Edits to a minibinder against an Enterobacterales antirestriction protein

The target is an antirestriction protein from Enterobacterales: MSAITMRPVSVGTILFRLPDAYAREAIFLSWAGRLSDDYDGGLWAGRMLSNGGYYLVPVARHAYRVCVVGNGYDGVMTAEAFGITLSLFALGHIANITEMDSDISAYHTLRDYALEHSESGAILAAID

The starting binder is: SEKEAVKAAVEEVLKGASRVAHGEASNKEIDELAEKAEKLVPVVKEAARKDSRFNNLKNTLILILLWLIHKTKGKHKEKFKELLAELRS

In silico complex, binder last:
Amino acid sequence: MSAITMRPVSVGTILFRLPDAYAREAIFLSWAGRLSDDYDGGLWAGRMLSNGGYYLVPVARHAYRVCVVGNGYDGVMTAEAFGITLSLFALGHIANITEMDSDISAYHTLRDYALEHSESGAILAAID
Amino acid sequence: SEKEAVKAAVEEVLKGASRVAHGEASNKEIDELAEKAEKLVPVVKEAARKDSRFNNLKNTLILILLWLIHKTKGKHKEKFKELLAELRS
Repeated sequence: MSAITMRPVSVGTILFRLPDAYAREAIFLSWAGRLSDDYDGGLWAGRMLSNGGYYLVPVARHAYRVCVVGNGYDGVMTAEAFGITLSLFALGHIANITEMDSDISAYHTLRDYALEHSESGAILAAID
Repeated sequence: SEKEAVKAAVEEVLKGASRVAHGEASNKEIDELAEKAEKLVPVVKEAARKDSRFNNLKNTLILILLWLIHKTKGKHKEKFKELLAELRS
């Protein structure tokens, strides 16, 4: 079994393959603001995973303080871990709305990568 | 704690769902997973109703059931649809 690898891409590379891309992007942006008072807009990057998953990363800062109201998580993550975290919330939200296999799979393939990530403890605690 | 016990049960169902999704589960294993999910759904539903700290766990179980619905056929698919409807009711 090979580890899941990550390849940097543009946000456009991710969005171009999605139906209703604007609506989906809005959900990602909404979750970034909901999870971190440090998020203040700015540039985003895309990440493609070797298992077919993906996530989006706000890259204006190298780290973000993440606060999850529902479970009380409060901690600082790198921009990459914050991107994975917000994308799990966004993809779960999207999949609940659409019930499309591609959205459901996107959530689960990203969650598999999150388990292998160096900040997996923080990511999993935040989405718990 | 109650949250840790519910979390562990959700994770057990998730591990079983992953095996189903990857074609690694026998029909008997899917039956057993459905029984575990059936017992877990009312527990998660009631816990989330009483305490918003369980909302993320409920959402995780919803996503697990959606995954199982898409990866199974026939009676198994219909059973997971029933469980999802119960969880959302």

All structures and binding effects here are computational predictions, not experimental measurements.

The first round is N56R+L57N, in the binder's third helix. Asn56 lies against the target's terminal Asp128 and hydrogen-bonds to its backbone, while Leu57 grazes it. Predicted recognition is far poorer than in the baseline, the starting design, and no reliable complex emerges. Arginine may be too long here, or losing leucine may unsettle the helix.

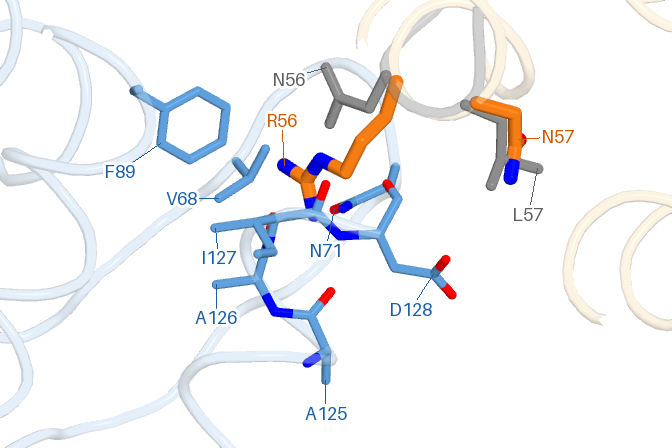
N56R+L57N overlaid on the baseline pose near target Asn71 and Asp128, with old side chains gray, new ones orange and target residues blue. Each close-up shows one of several predicted models, with close polar atoms joined by dashes; some don't hold up in repeat predictions, and the text doesn't count them.

Next is E11W, at a first-helix glutamate with no lasting target contact. Carrying it, the design is probably a far weaker binder, and its placement becomes uncertain. No lost contact explains this, though the indole may be too bulky.

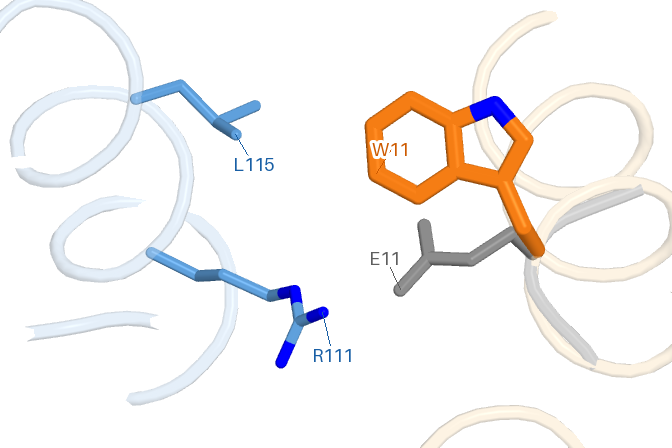
E11W overlaid on the baseline pose near target Arg111 and Leu115.

L63Y changes a third-helix leucine that rests against target Gly92 and Tyr107 and hydrogen-bonds through its backbone to His108. Predicted affinity comes out far behind, with no dependable pose. The patch over the glycine probably fits leucine too closely to admit a ring.

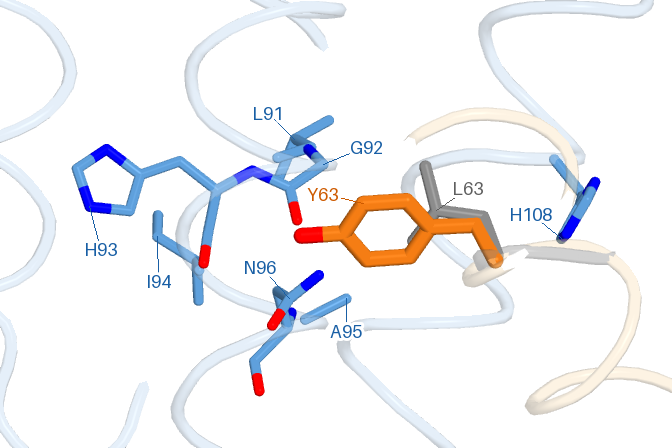
L63Y overlaid on the baseline pose near target Gly92, Ala95 and His108.

In T60E+K71Y, the old threonine brushes target Tyr107 and Arg111, and the lysine brushes Asp101. Versus the baseline, the pair is predicted to bind far worse, with no settled position. Adding an acid and removing a base may suit this largely acidic surface poorly, but the edits cannot be separated.

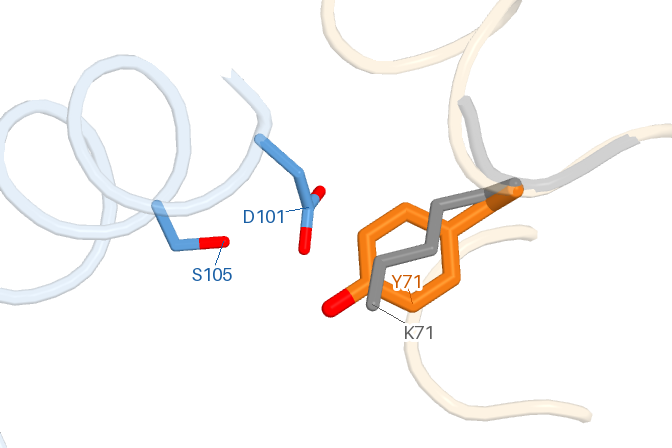
K71Y overlaid on the baseline pose near target Asp101 and Ser105.

L14V+L66R replaces two binder leucines, the first lying against target Arg111 and the second against Glu99 and Ile104. The modelled interaction is greatly weakened and cannot be placed reliably. Valine may fall short of its partner, or a charge may be unwelcome against Ile104.

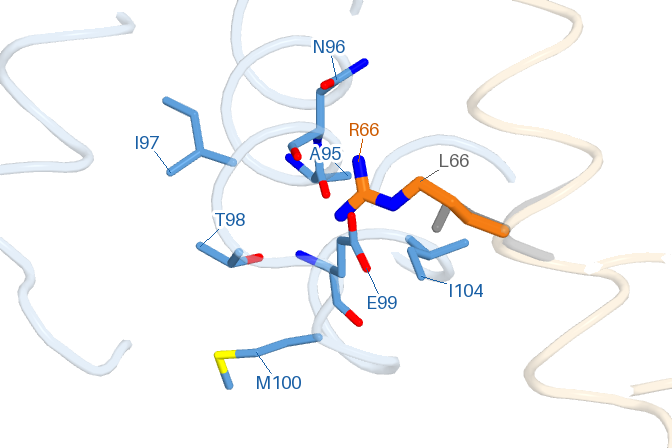
L66R overlaid on the baseline pose near target Glu99 and Ile104.

R88A trims a fourth-helix arginine that hydrogen-bonds to target Asn96 and forms a salt bridge with Glu99. Predicted recognition is much poorer, and the docking becomes uncertain. Alanine can make neither bond, which suggests that Arg88 anchors this edge. The starting design remains the baseline.

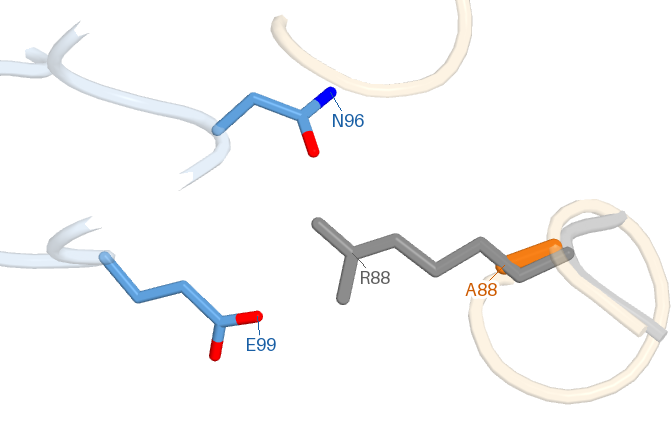
R88A overlaid on the baseline pose near target Asn96 and Glu99.

E11H+W67Y revisits the binder's unengaged Glu11 and changes Trp67, which covers target Ile104 and His108. This is probably a stronger binder, and it becomes the baseline. His11 hydrogen-bonds to target Asp128, and Tyr67 keeps the tryptophan's partners. Binder Leu57 and Thr60 also engage Asp128, while Lys7 lets go and Asn56 loses its hydrogen bond. Putting a donor in place of an acid near Asp128 makes chemical sense, although either edit could be responsible.

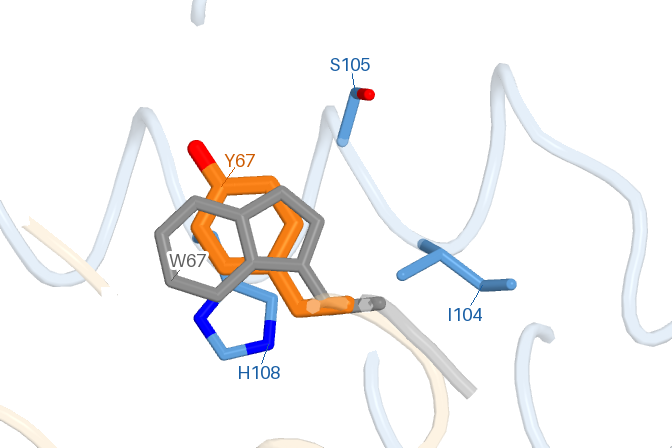
W67Y with target Ile104, Ser105 and His108.

In K3Y+I62Y, the binder's Lys3 only skims target Asn71 and Asp128, and Ile62 skims Asn96. Predicted affinity falls far behind the baseline, with no trustworthy pose. Such light contacts do not explain the loss, though two new rings could crowd the interface or the binder's own fold.

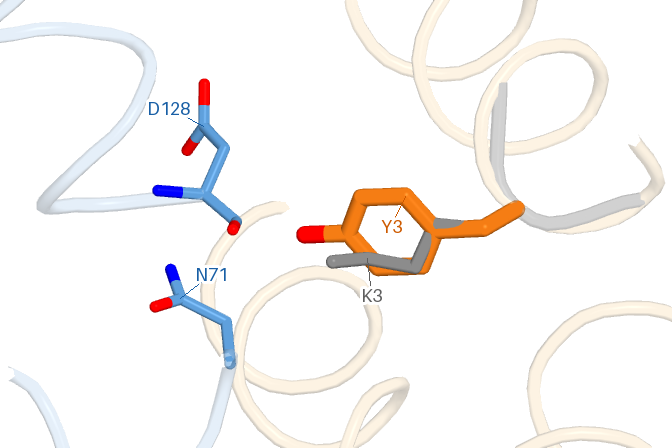
K3Y overlaid on the baseline pose near target Asn71 and Asp128.

L57I+I64F alters the binder's Leu57, now against target Asp128, and Ile64, at the fringe of His108. The variant is predicted to bind worse. Phe64 meets target His108 and Arg111, binder Lys7 regains its salt bridge, and His22 bonds to target Asp112. However, binder Asn56, Ile57 and Thr60 loosen from Asp128, and Leu14 leaves Arg111. The new contacts apparently do not repay those losses.

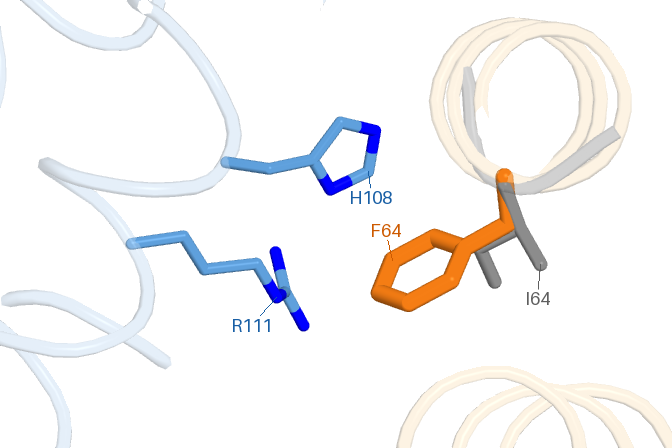
I64F with target His108 and Arg111.

L66Q+R88Y changes two binder residues that meet target Glu99: the leucine that also covers Ile104, and the salt-bridging arginine. The modelled interaction is much weaker and has no dependable geometry. As with R88A, the positive charge is gone, and glutamine may also be too polar for Ile104.

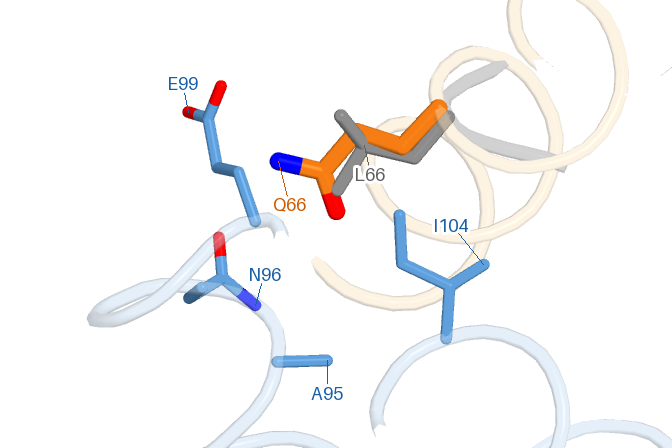
L66Q overlaid on the baseline pose near target Glu99 and Ile104.

L14R+D51S replaces the leucine against target Arg111 and a loop aspartate with no persistent target contact. Predicted recognition is greatly improved, and both edits enter the baseline. Arg14 still lies along Arg111 despite their like charges, and it adds hydrogen bonds to target His108 and a salt bridge with Asp112. Binder Ser18 also bonds to Asp112, while Ser51 stays unengaged. Arginine is the likelier cause, its stem standing in for leucine while its tip reaches polar partners, but it is not tested alone.

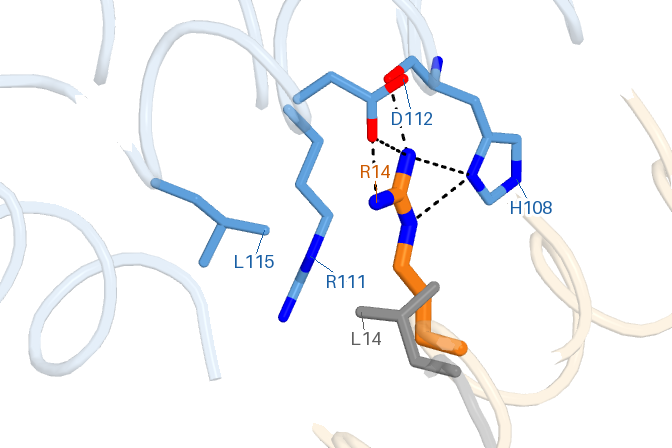
L14R with target His108, Arg111, Asp112 and Leu115.

H22K changes a first-helix histidine in glancing contact with target Met1 and Asp112. The result is probably a stronger binder, and it is carried forward. Lys22 only brushes Asp112, so no new bond explains the gain. Longer-range attraction to the acid is a plausible reason.

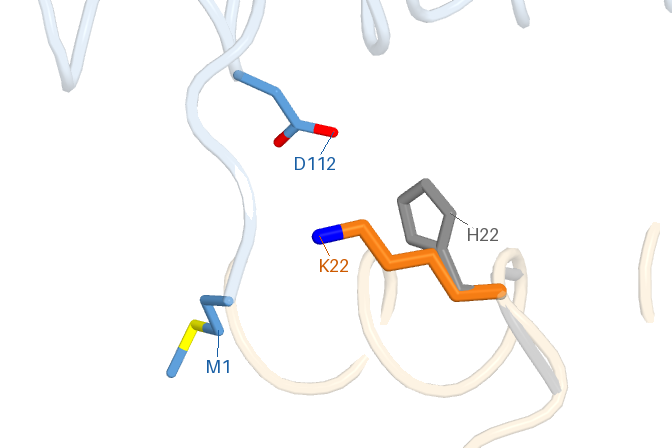
H22K with target Met1 and Asp112.

L57G+L66Y removes the leucines against target Asp128 and against Glu99 and Ile104. Predicted affinity comes out far behind. Tyr66 keeps its partners and hydrogen-bonds to Glu99, but the pose shifts. Binder positions 56, 57 and 60 lose Asp128, and His70 loses its bond to the Glu99 backbone. Glycine may loosen the helix, or the ring may lever it aside.

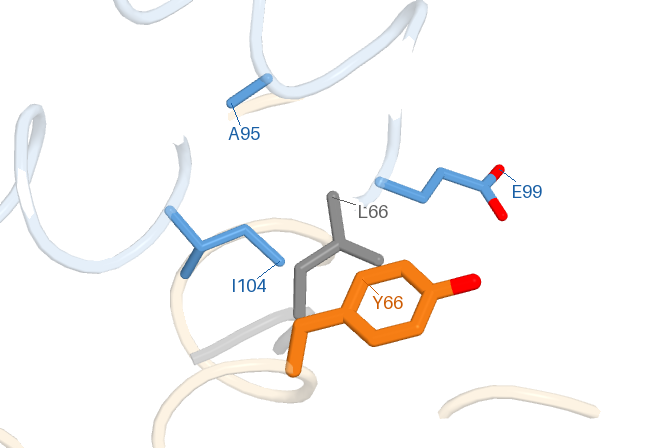
L66Y with target Ala95, Glu99 and Ile104.

L66I swaps that same leucine over target Glu99 and Ile104 for its isomer. It is predicted to bind worse than the baseline. Ile66 keeps both partners, binder Leu63 gains target Ala95, and His70 bonds to Asp101, but His70 slips off Ile104 and Tyr67 off Ser105. Branching nearer the backbone seems to disturb the neighbours, so shape probably matters as well as hydrophobicity.

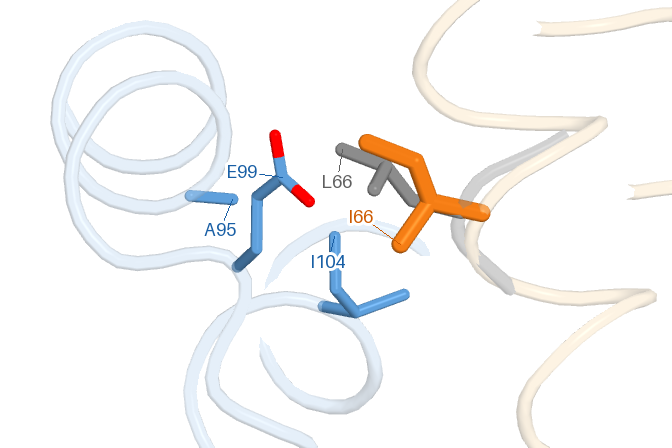
L66I with target Ala95, Glu99 and Ile104.

A5D+Y67R changes an alanine with no stable target contact and the tyrosine spanning target Ile104, Ser105 and His108. The modelled interaction is weakened. Asp5 stays unengaged, and Arg67 keeps Ile104 and His108 but not Ser105. Binder Lys3 and Lys7 form salt bridges with target Asp128, though Glu4 also nears that acid. Meanwhile His11 loses its bonds to target Arg111 and Asp128, and Arg14 its bond to His108. Either edit may have disturbed the first helix's seating.

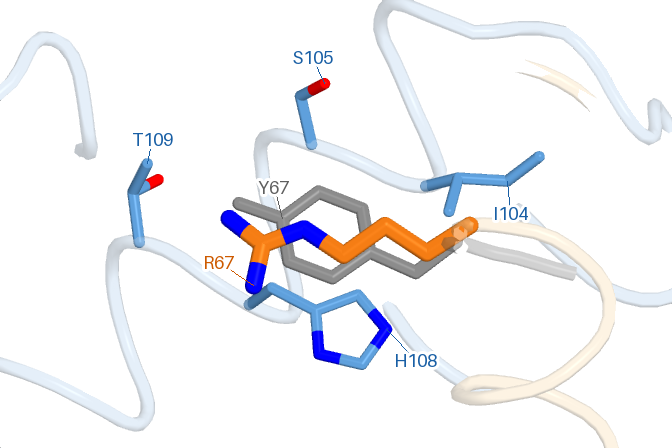
Y67R with target Ile104, Ser105, His108 and Thr109.

R14Y+Y67W replaces the arginine engaging target His108, Arg111 and Asp112, and restores tryptophan where tyrosine covers Ile104, Ser105 and His108. Predicted recognition is far poorer. Tyr14 rests against target Arg111 and Leu115 and hydrogen-bonds to Asp112, but the salt bridge is gone. Trp67 misses Ser105, and binder His11 and Ser18 lose their hydrogen bonds. A neutral hydroxyl is probably a poor substitute for arginine's charge, though tryptophan may share the blame.

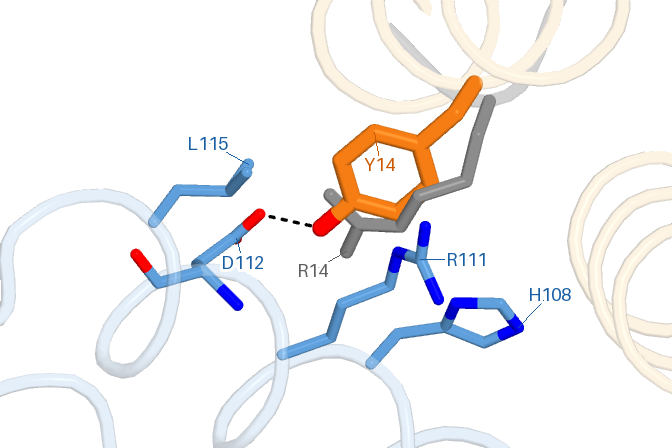
R14Y with target His108, Arg111, Asp112 and Leu115.

L63Q+L66F changes the leucine over target Gly92 and Tyr107 and the one over Glu99 and Ile104. This is probably a weaker binder, so the baseline stands. Both new residues keep the old contacts and reach target Asn96, Gln63 also bonds to the Gly92 backbone, and binder Thr60 presses against Asp128. Yet binder Ser18 loses its bond to Asp112, and Lys71 its salt bridge with Asp101. Burying an amide or fitting in a ring may cost more than the added contacts return.

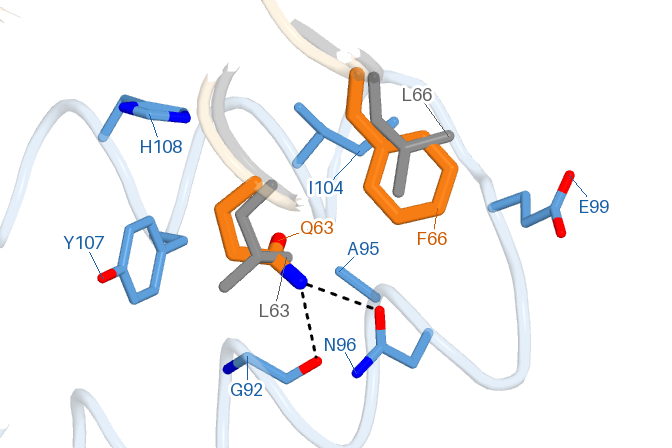
L63Q+L66F with target Gly92, Asn96, Glu99, Ile104 and Tyr107.

The best design carries E11H+L14R+H22K+D51S+W67Y. It has a confidently modelled interface and is predicted to bind far better than the start: SEKEAVKAAVHEVRKGASRVAKGEASNKEIDELAEKAEKLVPVVKEAARKSSRFNNLKNTLILILLYLIHKTKGKHKEKFKELLAELRS

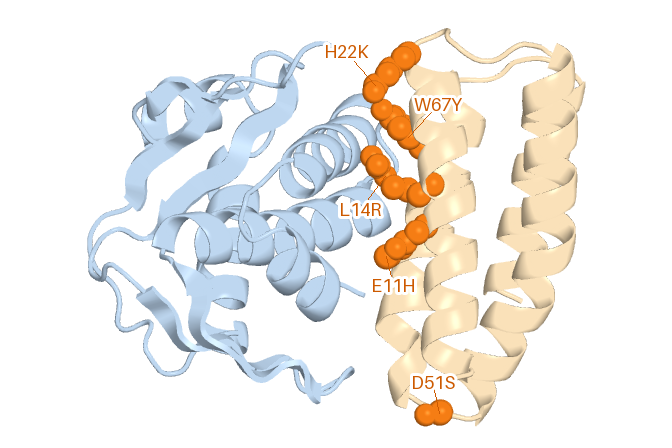
The final complex, with the target pale blue, the binder pale orange and side chains that differ from the start as orange spheres.

The predictions favor a closely fitted hydrophobic centre on the binder's third helix: Leu63 over target Gly92 and Tyr107, Leu66 over Glu99 and Ile104, and Tyr67 across Ile104, Ser105 and His108, with binder His70 alongside. Around it, they favor bases and hydrogen-bond donors facing the target's acids. Binder Arg88 pairs with Glu99 and Lys71 with Asp101, while Arg14 and Ser18 hold Asp112, with Lys22 nearby. The target's Asp128 is gathered in by binder Lys3, His11, Asn56, Leu57 and Thr60.

They disfavor tryptophan at binder position 11, tyrosine at 63, even isoleucine at 66, and losing the charge at 88. Variants that replace Leu57 or Arg14 in their baseline also fare worse, although always with a second edit present. Extra contacts are not enough when established polar bonds are lost elsewhere.